Mutating a minibinder against a Peptoniphilus DUF1722 protein

The target, a DUF1722 domain-containing protein from Peptoniphilus, had this sequence: MNTFKRIEINLLEKFGVSEKSFEKLDNFEKRKIVTKIFLIEELEEIKNNKRQLSELIKFHARNKYLYFCYDINKKDELGRIIANSKSKNLEKVFEDYKKVLLEILDEPITKGRAVNAYFHIFGYFRSDLSEDEKADYFRIINEFEKTNISDFEIRNKLFEFSKNIKKNIFQTSSY

The starting binder was a 63-residue minibinder: MIEKLKELIKRYKNGEIDADDLYYLMKKEIRDSGTDDPAELSQARILLRRGIQYIANDEIENS

Structure prediction before any mutation:
Amino acid sequence: MNTFKRIEINLLEKFGVSEKSFEKLDNFEKRKIVTKIFLIEELEEIKNNKRQLSELIKFHARNKYLYFCYDINKKDELGRIIANSKSKNLEKVFEDYKKVLLEILDEPITKGRAVNAYFHIFGYFRSDLSEDEKADYFRIINEFEKTNISDFEIRNKLFEFSKNIKKNIFQTSSY
Amino acid sequence: MIEKLKELIKRYKNGEIDADDLYYLMKKEIRDSGTDDPAELSQARILLRRGIQYIANDEIENS
């Protein structure tokens, strides 16, 4: 058994997912479960061991394009939790965020819905990208649609695009 | 420690080291760092989990 397989089993068990049921899932469904596990683990790590609103803001900025694939309204709710957080108990802010995040990650989205969301999100950056950047982004989405690759690189590219504030109208939400 | 962990993830993504090396070397770097700073340790755990997520995505791709 390779190193990841052993680690994967322990993570699945921690979240109550049987290895047998997991192995029967297609790759997109497997990745939804893995994504949920790692997001929740990271959120808890930040809550317990960093305890700073700025770290939650960074966490949100890195992941909001994933949330867009699931539920735009709840993505906006997460943004409002952050925007209204400065005068509130930090532990309560993290718990409210986690509650809505779990609701998002439990939605039964399909691969096709995720592909459509990534094309929609691209529209917000399109005018600010070079022809090479556009082509590379479309290549990765098409690969995600047609093959077994993950959408992790898609989200990494979107995050890099969004770091230029003048290119990312999603940054105009209350957070 | 943190910059080395980021470099290890980059080397894995570039195909320079494999999944067993990434996991082993990241664990070793954290263990050998000698830091007691809770914030630095927390960031190291986040990077370790991120490295494991890259491995998982690749392993799922190949299943």

The binder met the target mainly through its third helix. One end lay by the target's Glu42, Glu45 and Lys50, the middle covered its Ile7, Phe38 and Phe152, and the other end reached its Asn27, Arg31 and Ile149. All structures were models, and their effects on binding were computed rather than measured. Each mutant was compared with its parent, the best design up to that point. Residues belong to the binder unless assigned to the target.

Arg49Glu replaced an arginine that rested against target Phe38 and formed a salt bridge with target Glu45. With this mutation, predicted binding was far poorer, and no reliable complex emerged. Placing a carboxylate beside the target's glutamates probably turned attraction into repulsion.

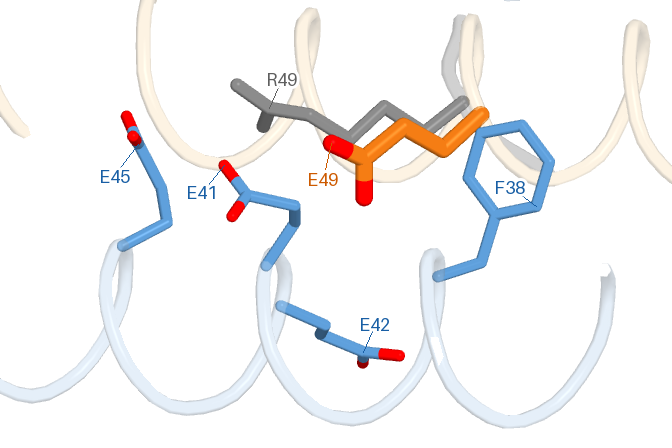
Arg49Glu near target Phe38 and Glu45, with the old side chain gray, the new one orange and target residues blue. In every panel, a dashed line is a polar contact in that particular model; only those that persist from model to model count as bonds in the text.

Ile55Leu + Ala56Pro altered two residues by target Phe4, which Ile55 grazed and Ala56 lay against. In the computational screen, the pair was predicted to weaken binding greatly. The binder could not be placed with confidence. Proline lacks the amide hydrogen that a helix needs, making it the likelier cause, although it was not tested alone.

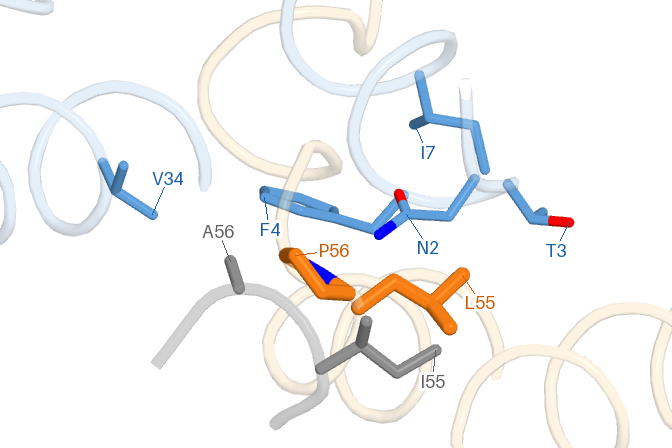
Ile55Leu + Ala56Pro, overlaid on the parent's pose near target Phe4 and Ile7.

Arg45Gln + Ile46Arg changed an arginine paired with target Glu45 and an isoleucine lying across target Glu42 and Glu45. The computed effect was strongly unfavorable, and the binding mode became uncertain. Moving the positive charge along by one residue apparently could not replace the original salt bridge and nonpolar contact.

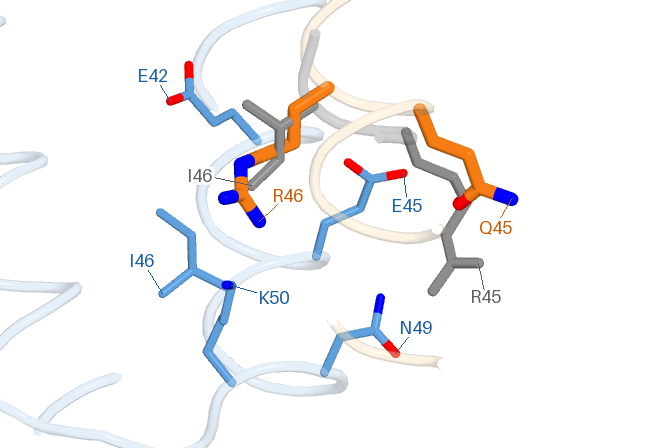
Arg45Gln + Ile46Arg near target Glu42, Glu45 and Lys50.

In Tyr54Phe + Asn57Tyr, the old tyrosine touched target Phe152, while the asparagine touched target Ser150 and made a backbone hydrogen bond with target Arg31. The predicted verdict was favorable, and this mutant became the parent. Phe54 kept its contact, and Tyr57 settled against target Arg31, Val34 and Phe152, hydrogen-bonding to target Thr35. Asp20 lost a hydrogen bond to target Thr3. The new ring plausibly filled space that asparagine could not, though the two mutations were not separated.

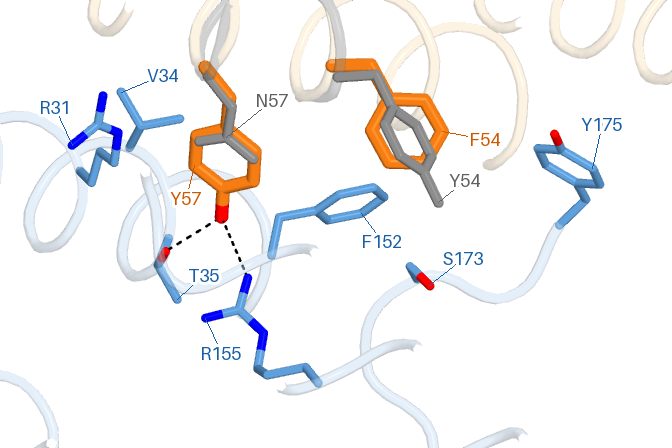
Tyr54Phe + Asn57Tyr near target Arg31, Val34, Thr35 and Phe152.

Arg50Asp + Tyr57His removed that new tyrosine and an arginine bridged to target Glu42. Carrying both, the binder was expected to attach far less firmly, and modelling gave no dependable arrangement. Aspartate may have repelled the glutamate, while histidine would have lacked the reach of tyrosine.

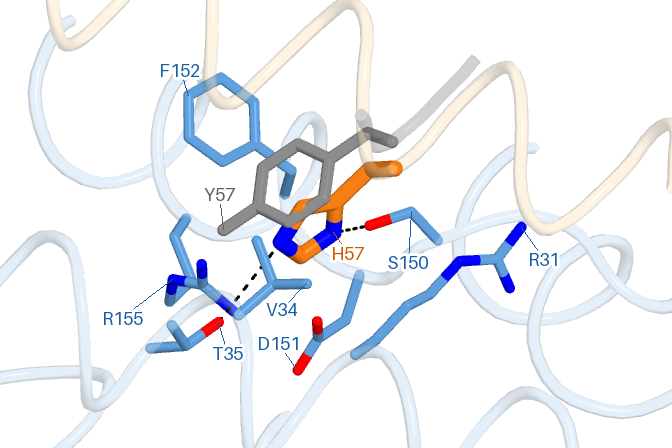
Tyr57His near target Arg31, Thr35 and Phe152.

Arg45Lys + Arg50Met + Gln53Leu + Phe54Tyr changed residues that met target Glu45, Glu42, Phe38 and Phe152, respectively. Binding was expected to be weaker than the parent's. Lys45 kept the salt bridge, and Leu53 and Tyr54 kept their aromatic neighbors, but Met50 found no lasting partner. Arg49 gained a bridge to target Glu41, while Ile52 left target Ile7. Losing the polar link at position 50 was one plausible cost.

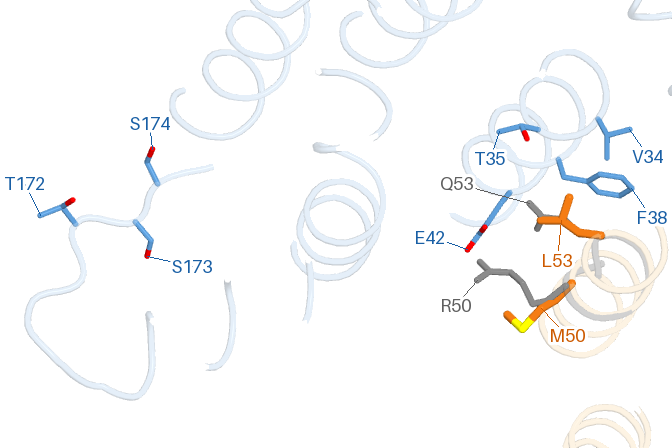
Arg50Met and Gln53Leu near target Phe38 and Glu42.

Gln53Tyr enlarged a residue that leaned on target Phe38. With this mutation, binding was likely to be poorer. Yet Tyr53 touched target Val34, Thr35 and Phe38 and hydrogen-bonded to Thr35, so the contacts alone did not explain the result. The ring may have crowded a region that Tyr57 already served.

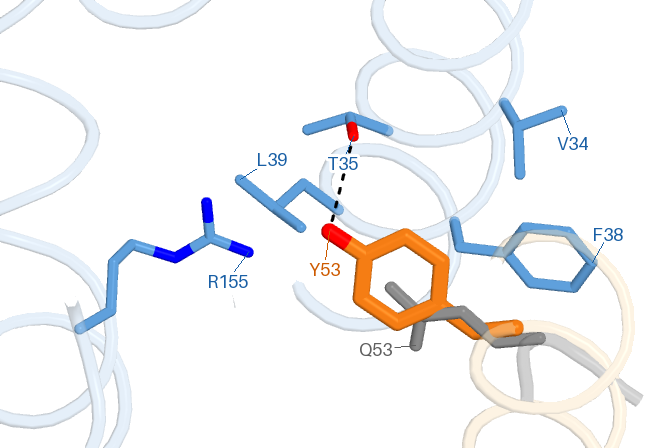
Gln53Tyr near target Val34, Thr35 and Phe38.

Arg50His + Ile52Met changed the partner of target Glu42 and an isoleucine lying on target Ile7 and Phe38. The screen predicted essentially unchanged binding, and the parent was retained. His50 hydrogen-bonded to the same glutamate, Met52 covered the same patch, and Lys13 gained a salt bridge with target Glu153. In this setting, a hydrogen bond seemed able to stand in for the ion pair at position 50.

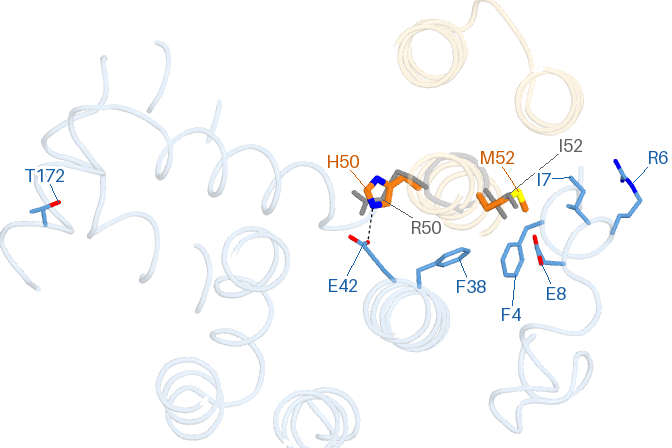
Arg50His + Ile52Met near target Ile7, Phe38 and Glu42.

Ala19Asp + Arg49His + Arg50Lys + Ile60Met altered both arginines facing target Glu45 and Glu42, an alanine that brushed target Arg6, and an isoleucine set against target Asn27, Lys30 and Arg31. The computed effect was strongly unfavorable, with no trustworthy complex. Loss of the long, charged Arg49 was a reasonable suspect, as with Arg49Glu, but the other mutations could have contributed.

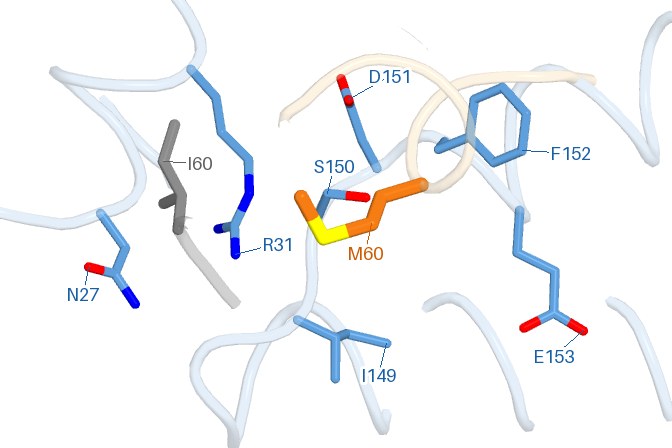
Ile60Met, overlaid on the parent's pose near target Asn27 and Arg31.

Ala56Lys + Ile60Asn replaced the same isoleucine and an alanine that now sat against target Val34. The predicted verdict was sharply unfavorable, and the binder's position was left unresolved. Lysine probably fitted poorly in a small nonpolar space, and asparagine would have offered less hydrocarbon to the stems of target Lys30 and Arg31.

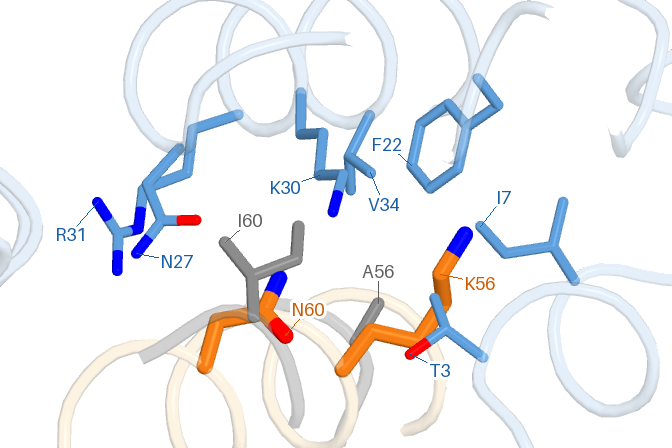
Ala56Lys + Ile60Asn, overlaid on the parent's pose near target Lys30, Arg31 and Val34.

Lys13Ile + Ser42Asn + Ile55Glu + Tyr57Asp combined changes at two marginal contacts, Lys13 with target Phe152 and Ile55 with target Arg6, and two closer ones. Ser42 had hydrogen-bonded to target Glu45 beside target Lys50, and Tyr57 had occupied the site by target Val34. Carrying these, the binder was predicted to attach much less firmly. No convincing complex was found, perhaps because the aromatic ring was lost, the serine was enlarged, or both.

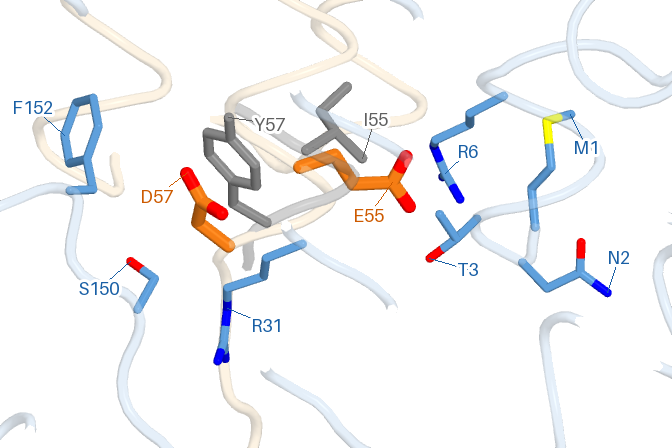
Ile55Glu and Tyr57Asp, overlaid on the parent's pose near target Arg6, Arg31 and Phe152.

Glu61Asp shortened an acidic side chain that touched target Ile149. Binding was expected to be stronger than the parent's, and the mutation was carried forward. Asp61 kept that contact and added a salt bridge with target Arg31. Removing one methylene evidently left the same charge better placed.

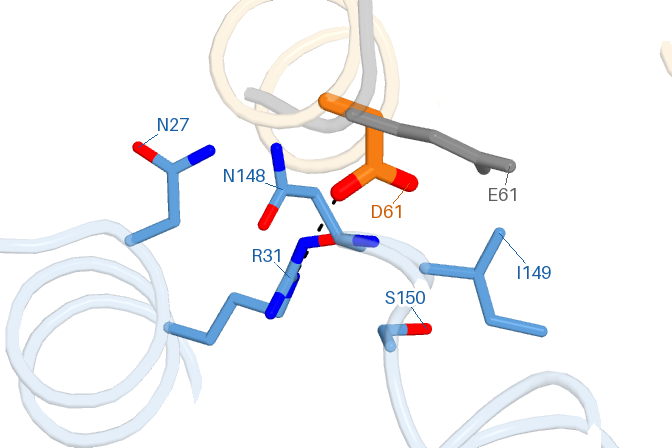
Glu61Asp near target Arg31 and Ile149.

In Lys6Met + Gln43Asp + Gln53Gly + Phe54Tyr, Lys6 had no regular partner, Gln43 hydrogen-bonded to target Lys50, and Gln53 and Phe54 touched target Phe38 and Phe152, respectively. With these mutations, predicted binding was better, and the mutant became the parent. Met6 met target Ile169 and Phe170, while Asp43 touched that phenylalanine and formed a salt bridge with target Lys50. Gly53 made only glancing contacts. Tyr54 added target Ile169 and Tyr175 to its neighbors and hydrogen-bonded to the backbone of target Ser174.

Together, the mutations appeared to recruit the target's C-terminal tail, with glycine perhaps making room for its Tyr175. None could be credited alone, and Phe54Tyr had already appeared in a less favorable combination.

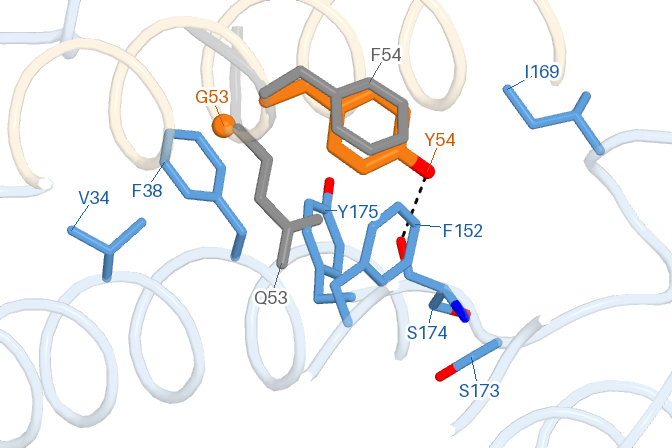
Gln53Gly and Phe54Tyr near target Phe38, Phe152, Ser174 and Tyr175.

Ala39Val + Arg50Met + Tyr54Trp + Ala56Trp changed alanines near target Lys50 and Val34, along with two residues holding the tail. Besides bridging to target Glu42, Arg50 now hydrogen-bonded to target Ile169, Ser174 and Tyr175. The screen predicted weaker binding. The binder shifted, and Trp56 made broad contact with target residues including Leu11, Phe22 and Phe38. Val39 remained peripheral, Met50 touched only target Phe170, and Trp54 merely grazed target Arg155. The added burial apparently did not repay the loosened hold on the tail.

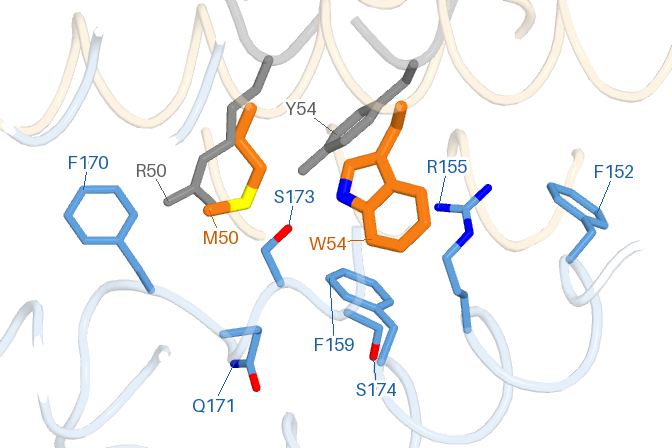
Arg50Met and Tyr54Trp near target Phe152, Arg155, Phe170 and Ser174.

Asp43Ala + Arg45Thr + Tyr57Gln + Asp61Leu removed the partners of target Lys50, Glu45, Thr35 and Arg31, respectively. The computed effect was strongly unfavorable, and no credible binding mode remained. Stripping salt bridges from both ends of the helix, together with the Tyr57 ring, probably left too little to hold it.

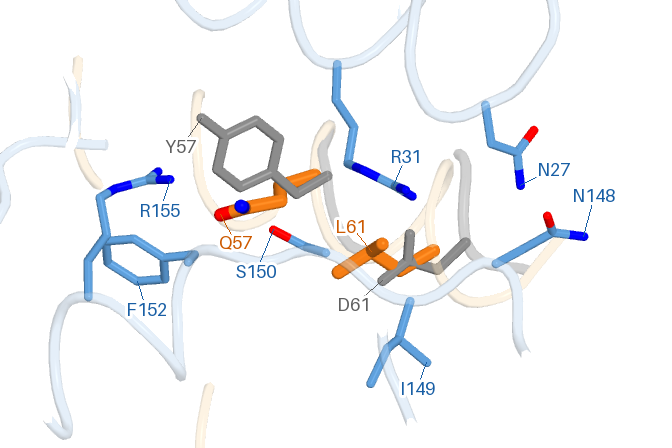
Tyr57Gln and Asp61Leu, overlaid on the parent's pose near target Arg31, Ile149 and Phe152.

Met6Phe + Ile52Leu + Glu59Asp + Asp61Gln altered nonpolar contacts with the target's tail and its Ile7 and Phe38, plus salt bridges to its Arg6 and Arg31. The predicted verdict was unfavorable. Phe6 and Leu52 largely preserved the packing, but Gln61 lost its bridge and Asp59 lay near the like charge of target Glu8. Bridges from Asp20 to target Arg6 and from Arg49 to target Glu8 also disappeared, suggesting an electrostatic cost. Shortening a glutamate had suited position 61, but here it did not preserve the pairing.

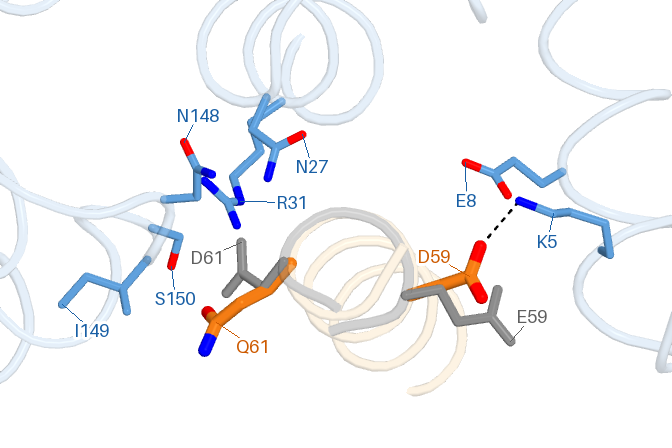
Glu59Asp and Asp61Gln near target Glu8, Arg31 and Ile149.

Ser42Leu replaced the serine that hydrogen-bonded to target Glu45 and touched target Lys50. Carrying it, the binder was predicted to attach far less firmly. Leu42 contacted target Glu45, Ile46 and Asn49 but offered no hydrogen bond, and the distant bond from Tyr54 to target Ser174 was lost too. The larger side chain may have nudged the helix out of place.

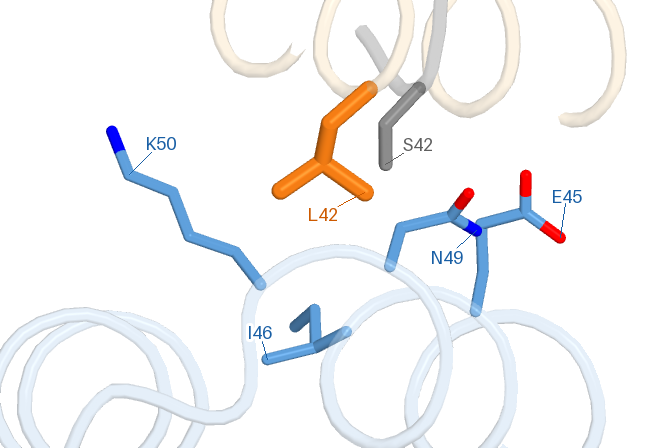
Ser42Leu near target Glu45, Ile46, Asn49 and Lys50.

Lys13Asn + Ser42Thr changed the same serine and a lysine that only skimmed target Phe152. Binding was expected to be much weaker than the parent's, and the complex could not be modelled reliably. Threonine retains a hydroxyl, so its extra methyl group may have been the problem, consistent with the leucine and asparagine mutants. A contribution from Lys13Asn could not be excluded.

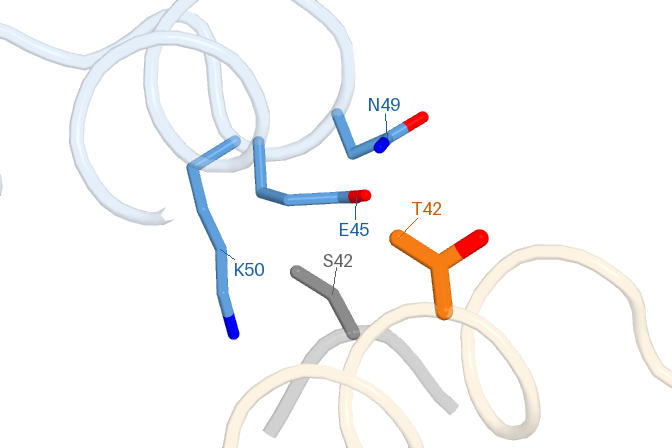
Ser42Thr near target Glu45, Asn49 and Lys50.

The best design carried Lys6Met + Gln43Asp + Gln53Gly + Asn57Tyr + Glu61Asp, with position 54 returned to tyrosine. Its interface was modelled with confidence, and its predicted binding was far better than that of the starting binder. Its sequence was: MIEKLMELIKRYKNGEIDADDLYYLMKKEIRDSGTDDPAELSDARILLRRGIGYIAYDEIDNS

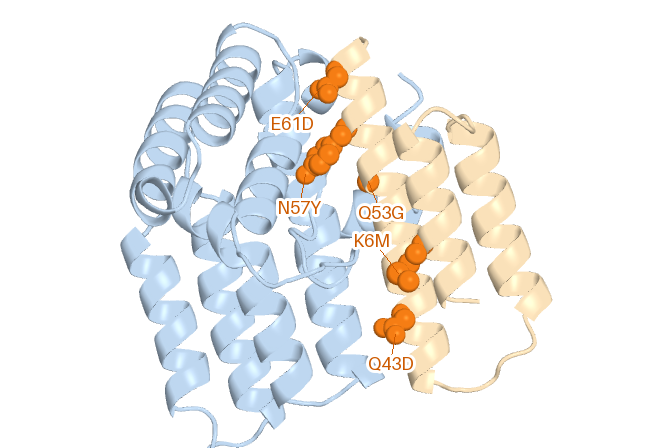
The final complex, with the target pale blue, the binder pale orange and side chains that differ from the start as orange spheres.

For this target, the predictions favored a helix with well-placed charges around a nonpolar middle. Arg45, Arg49 and Arg50 faced the target's Glu42 and Glu45, while Asp43, Glu59 and Asp61 paired with its Lys50, Arg6 and Arg31. Nonpolar side chains at 46, 52 and 60, a small residue at 56 and tyrosine at 57 supplied the packing. Met6, Arg50 and Tyr54 engaged the target's tail, alongside a glycine at 53. Single mutations gave the clearest support for arginine at 49, aspartate at 61 and serine at 42, while the other preferences rested mainly on combinations.

The predictions disfavored acids facing the target's glutamates, proline within the helix, loss of the tyrosine at 57, and added bulk at 42, 53 or 56, even where a larger side chain touched more of the target.